Designing a nanobody against a bacterial cyclic phosphodiesterase-like protein

How does a binder grip a surface whose side chains are mostly comfortable in water? This site on a bacterial cyclic phosphodiesterase-like protein spans a helix and a strand, with a few hydrophobic residues among many charged and polar ones. Burying those groups costs hydration, which new contacts must repay.

Target sequence: MTKETYSIWLQNSVHNKKIYDLIKRYASEENKDFFSPHVTLVSNINSEEKALKILQKLSDNKSSVIFDKVSTGDTYFQKLYLESSDNTYFFECVSKIEGWPSLWVPHLSLSYGDELPKSFDLGELNELIPITISFDTLSLYKTGPKVSEWKEITTLRLN

Starting nanobody: QVQLVESGGGLVQPGGSLRLSCAASGSTSGIVVIGWYRQAPGEQRESVASMIRGTYIDYADSVKGRFTISRDNAKNTVALQMNSLKPEDTAVYYCHALDRRGGFLDAYWGQGTQVTVSS

A model of the two together, with the target as the first chain:
């Protein structure tokens, strides 16, 4: 609980309704906290000043991305998510950050937890994709272990 | 609303020095980042030096040890002292600020000032 860090997210000034409603439904059905749709670009930043430094180096171009794969994972915060077969935009966003890890896999989470949501249905999710998500903001969040305590600090509009 | 005005550009020989100044005016109390970008012909604009919340300073690797950013709090000005200049430093230099207003960051740019390093 004592280690709060900062994250920089790609987001939408107007959320995709299908994605927003799905995250809300899973959270409600699992009695868990809602989280805003996003793709994390950078995480585990240990001060707001360092986060602003990193934000200065990120690309400021907006774009749309087609998510075309439903994936599941083994960790609480990467449990059920969408991926894109074309991550060029995300890699462009971080291209000016020195030492950026080459193993990063951008994703859009639908649900967090120790298990998949009980109403998870791959057929339903496969009918959702391919889905185009427009990204037009960079948001700075302060995050910690409890999703209910995550706080948007500020947002930069992309060009 | 924030307005940024640069001054101090010019022509200088390699190894020389220049001092750029950026005056910020208008509603400046929300500025959380102020600093300098540069753009050489045919290249994208890149960050050179930034002052974050008045205390945290970041430099591009290519200018560390040669350039120094500083602030005159009384005048709301930010200066860039450029020493040991190289031809590769030739660019238009822009003052840039991020202003925090109503939960948003807004970016502001000056008009730019030309720096040319040539013998």

All structures and outcomes here are computed predictions, untested by experiment. Numbering runs sequentially along each chain, not by an antibody scheme. Target residues are always identified as such; the rest are the binder's.

Round 1. In the I52E and D58I variant, the binder's predicted hold on the target is far weaker. In the starting CDR2, I52 rests against the target's E49, L52 and K53, while D58 forms salt bridges with the target's K53 and K57. The variant cannot be placed reliably, so its contacts are unknown. Adding an acid near a glutamate and removing one near lysines could both be costly.

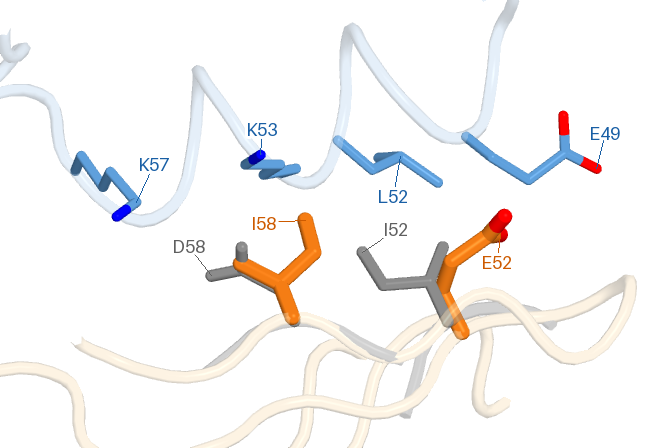
I52E and D58I overlaid on the earlier pose, with old side chains gray, new ones orange, and target E49, L52, K53 and K57 blue. The close-ups each come from a single predicted structure, whose polar contacts are dashed; only those that persist from model to model count as bonds in the text.

Round 2. Compared with the running best, Y56D is predicted to bind better. This CDR2 position trades a ring lying against the target's E49 for a salt bridge with the target's K53, which D58 gives up. Hydrogen bonds to the target's Q56 also shift from S50 to Y37 and H96. The new charge pairing may explain the gain, and the swap is kept.

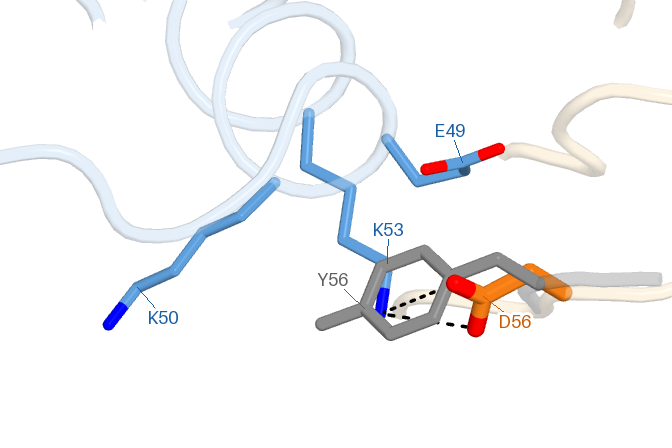
Y56D with target E49, K50 and K53.

Round 3. Incorporating V33S and L98T is expected to reduce affinity sharply. Beforehand, V33 in CDR1 touches the target's L52 and Q56, and L98 in CDR3 meets that same glutamine. No trustworthy arrangement emerges for the variant. Smaller, more polar side chains may cover this patch poorly, though neither swap can be blamed alone.

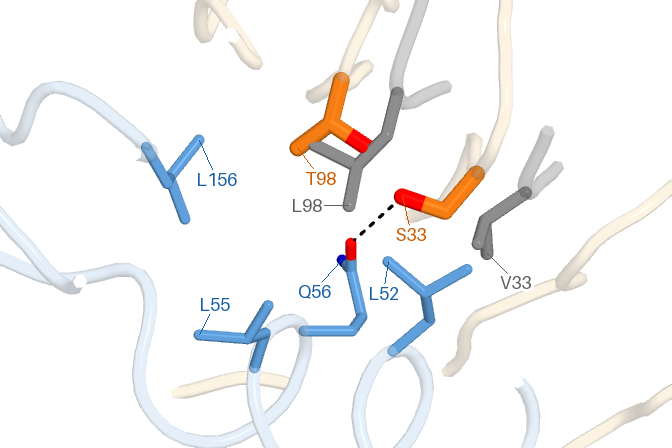
V33S and L98T overlaid on the earlier pose, with target L52, L55, Q56 and L156.

Round 4. With G103R and L105M, computed binding comes out stronger than for the running best. In CDR3, R103 keeps glycine's backbone hydrogen bonds to the target's T154 and T155 and adds a salt bridge to the target's E152. M105 retains leucine's contacts, reaches the target's L52 and L55, and gains a backbone hydrogen bond with the target's R157. Longer side chains seem to extend the contact while preserving the strand pairing. Both swaps carry forward, with the credit undivided.

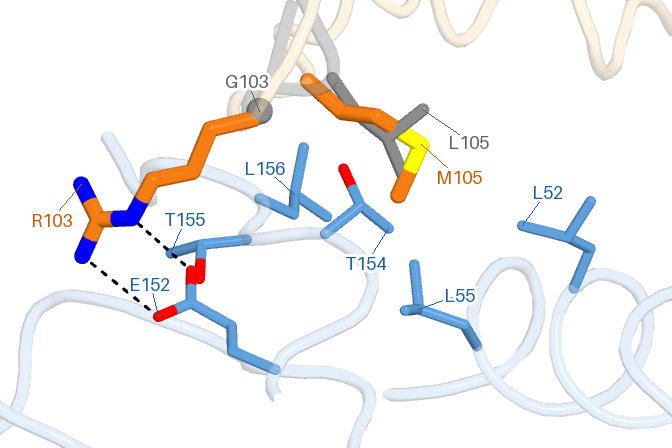
G103R and L105M with target L52, L55, E152, T154, T155 and L156.

Round 5. Relative to the running best, I52T with R100F is predicted to strongly disfavor complex formation. T52 hydrogen-bonds to the target's E49 but loses the target's L52. In CDR3, F100 still touches the target's T154 but lacks arginine's salt bridge to the target's E48 and hydrogen bond to the target's I153 backbone. R53 also releases that glutamate, and D56 loses its salt bridge. The pair appears to unravel a charged network.

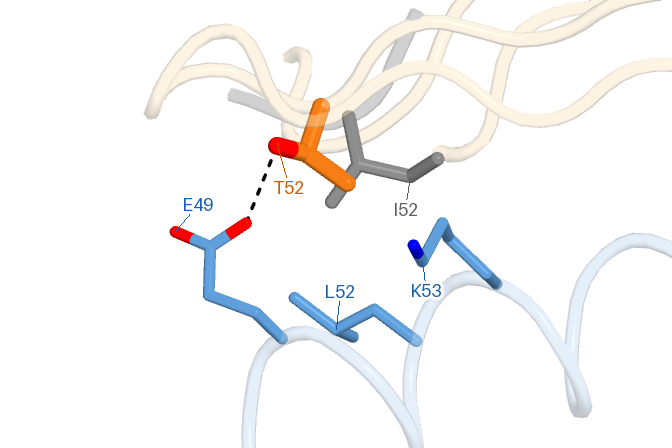
I52T with target E49, L52 and K53.

Round 6. R53G with M105L weakens modelled binding. In CDR2, R53 bridges to the target's E48 and E49, whereas glycine makes no lasting contact. Leucine at 105 gives up the target's L52 and the backbone bond to the target's R157. Either loss could account for the decline.

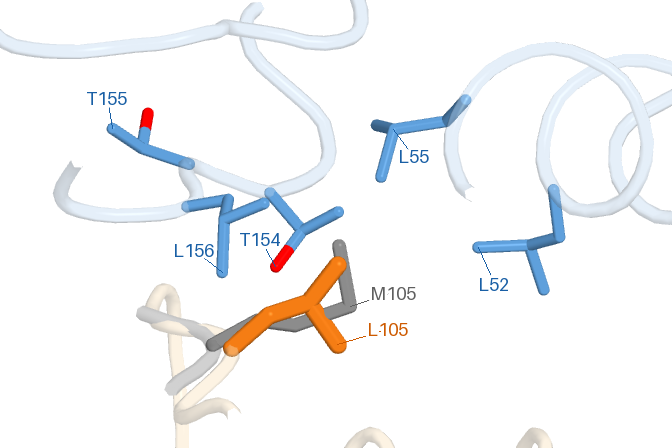
M105L with target L52, L55, T154, T155 and L156.

Round 7. In the D56P and D106F variant, the binder's computed hold is weaker. P56 loses the salt bridge to the target's K53. In CDR3, F106 loses the bridge to the target's R157 and only grazes the target's L156. Nonpolar side chains seem to offer little in return for these charge pairs.

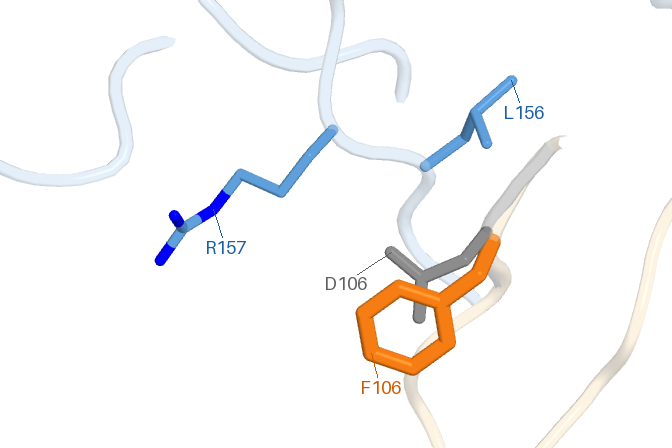
D106F with target L156 and R157.

Round 8. Set against the running best, the I52W and D58N variant is predicted to bind worse. Bulky W52 keeps the target's L52 and K53 but shifts from the target's E49 to its Q56. Neutral N58 stays against the target's K53 without bridging to its K57, and R53 loses its bridge to the target's E48. Extra bulk, lost charge or both may be responsible.

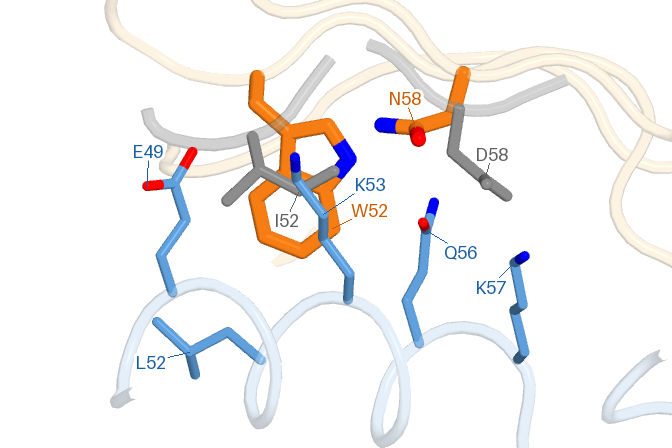
I52W and D58N with target E49, L52, K53, Q56 and K57.

Round 9. Incorporating G102A and R103S is expected to reduce affinity greatly. G102 in CDR3 only brushes the target's T154, and alanine finds no stable partner. S103 keeps the backbone pairing with the target's T155 but loses the bonds to the target's E152 and T154. R100 and F104 also shed contacts, so the loop may be losing its shape as well as a salt bridge.

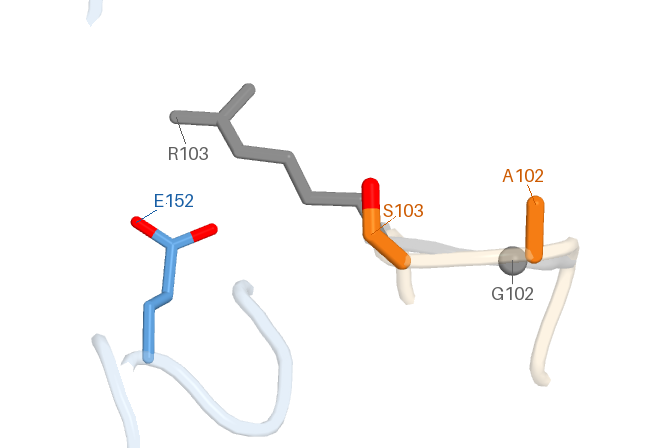
G102A and R103S with target E152.

Round 10. With F104Y, predicted binding comes out about equal to the running best. Either ring at this CDR3 position lies against the target's T155 and R157, and the hydroxyl finds no new partner. R103 sits less closely against the target's E152, at no evident cost. F104 stays.

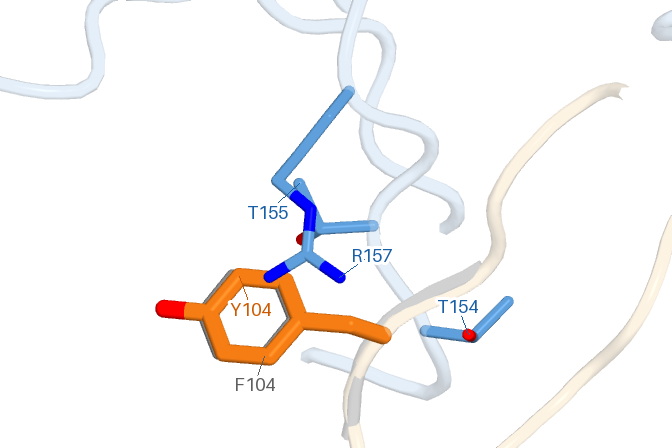
F104Y with target T154, T155 and R157.

Round 11. Relative to the running best, T55S seems to leave modelled complex formation essentially unaffected. T55 in CDR2 has no persistent target contact, and serine merely skims the target's E49. The missing methyl group probably matters little at this edge, and T55 stays.

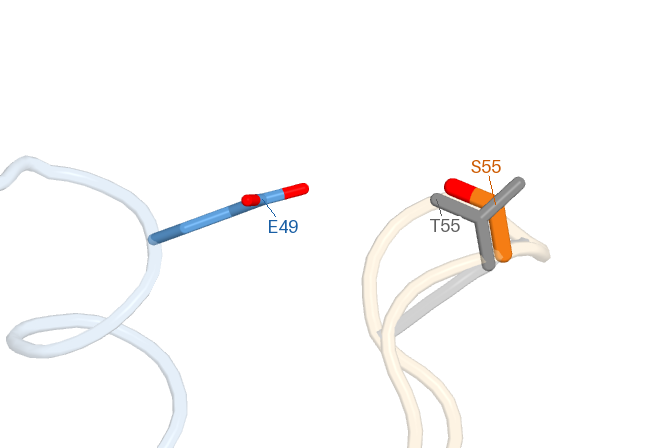
T55S with target E49.

Round 12. D58K greatly weakens predicted binding. Lysine still touches the target's K53, but the salt bridge to the target's K57 disappears, as does the one from D56 to the target's K53. This lone swap isolates position 58: a positive charge beside these lysines probably turns attraction into repulsion.

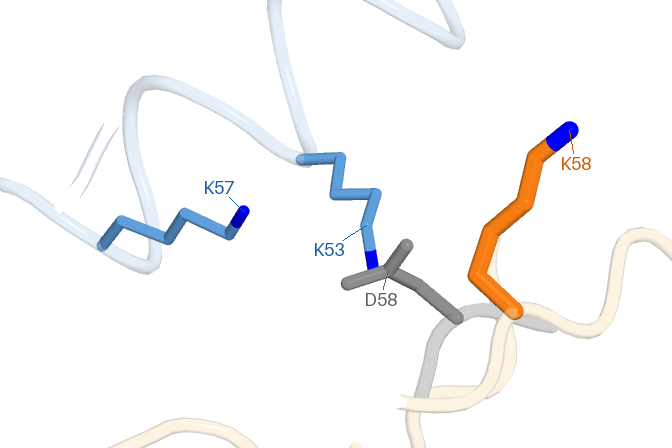
D58K with target K53 and K57.

Round 13. In the I57F variant, the binder's predicted hold is about unchanged. Both side chains at this CDR2 position make only glancing contact with the target's K53, so the ring apparently has little to cover. I57 stays.

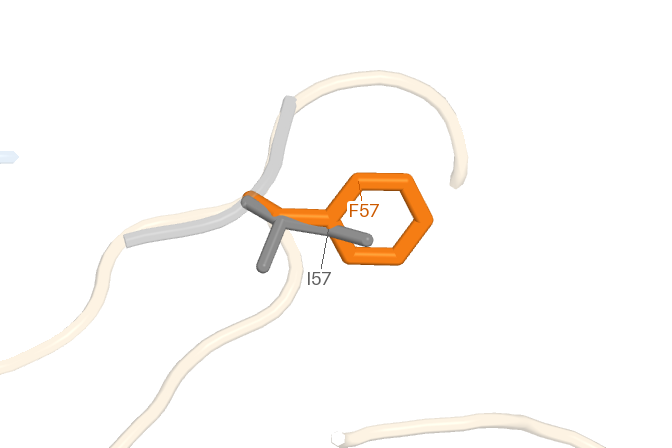
I57F, with no target residue near enough to draw.

Round 14. Compared with the running best, the D56N and D58R variant is computed to bind far worse. N56 leaves the target's K53 and hydrogen-bonds to the target's E49. R58 touches the target's K53 but cannot pair with its K57. This echoes the charge reversal of round 12, although D56N may contribute.

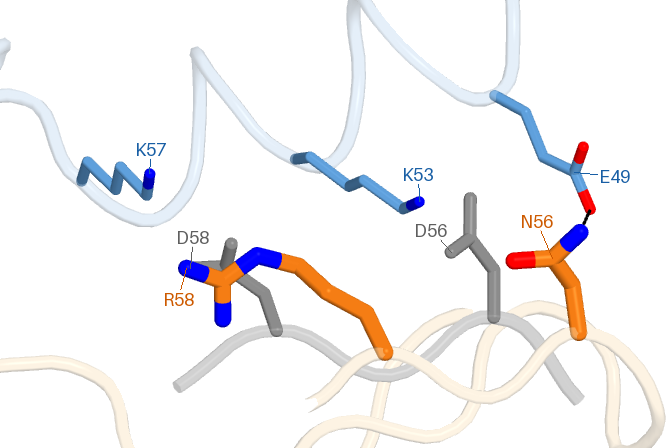
D56N and D58R with target E49, K53 and K57.

Round 15. Incorporating D56Y and L98K is expected to boost affinity. The restored Y56 gives up its salt bridge and lies against the target's E49 and K53. Where L98 touches only the target's L156, K98 also reaches the target's L55, which M105 releases, and hydrogen-bonds to the target's Q56. Lysine's long hydrocarbon stem and polar tip plausibly suit this mixed patch. Since round 2 favors aspartate over tyrosine, K98 may drive the gain, but no variant isolates it. Both swaps are kept.

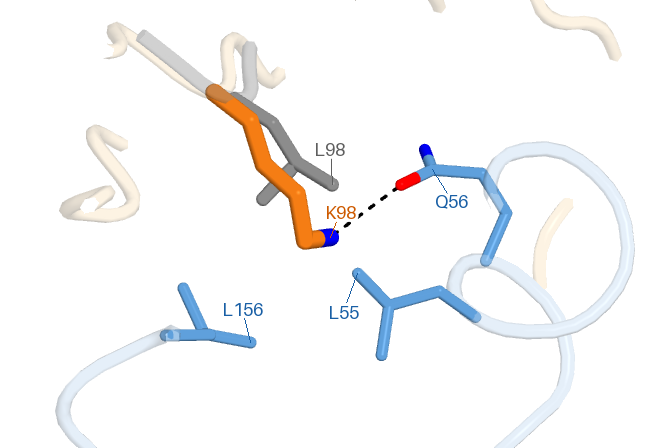
L98K with target L55, Q56 and L156.

The best design overall comes from round 15 and differs from the start by L98K, G103R and L105M. It is predicted to bind far better than the start, with a confidently modelled interface.

Final sequence: QVQLVESGGGLVQPGGSLRLSCAASGSTSGIVVIGWYRQAPGEQRESVASMIRGTYIDYADSVKGRFTISRDNAKNTVALQMNSLKPEDTAVYYCHAKDRRGRFMDAYWGQGTQVTVSS

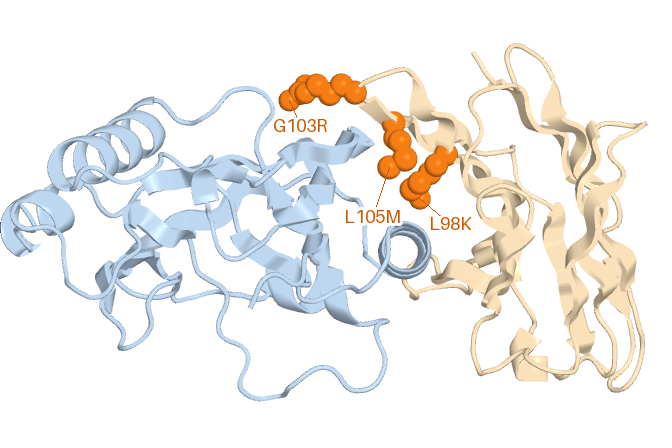
The final complex, with the target pale blue, the binder pale orange, and side chains that differ from the start as orange spheres.

What does this target want? Along its strand, the predictions favor a CDR3 that pairs backbone to backbone through positions 103 and 105 and matches nearby charges: R100 with the target's E48, R103 with its E152, and D106 with its R157. The favored design has a flexible hydrophobic methionine at 105 and a long, polar-tipped lysine at 98, while either phenylalanine or tyrosine serves at 104.

Along the helix, the predictions favor a medium-sized hydrophobe at 52, arginine at 53 facing the target's E48, and, most clearly, an acid at 58 facing the target's K57. Y37 and S50 supply hydrogen bonds to the target's Q56. Position 56 accepts aspartate or tyrosine, and the swaps tried at 55 and 57 matter little. Above all, avoid positive charge at 58. On the less direct evidence of paired swaps, also avoid polar or bulky residues at 52, small polar ones at 33 and 98, and removing the charges at 53, 100, 103 and 106.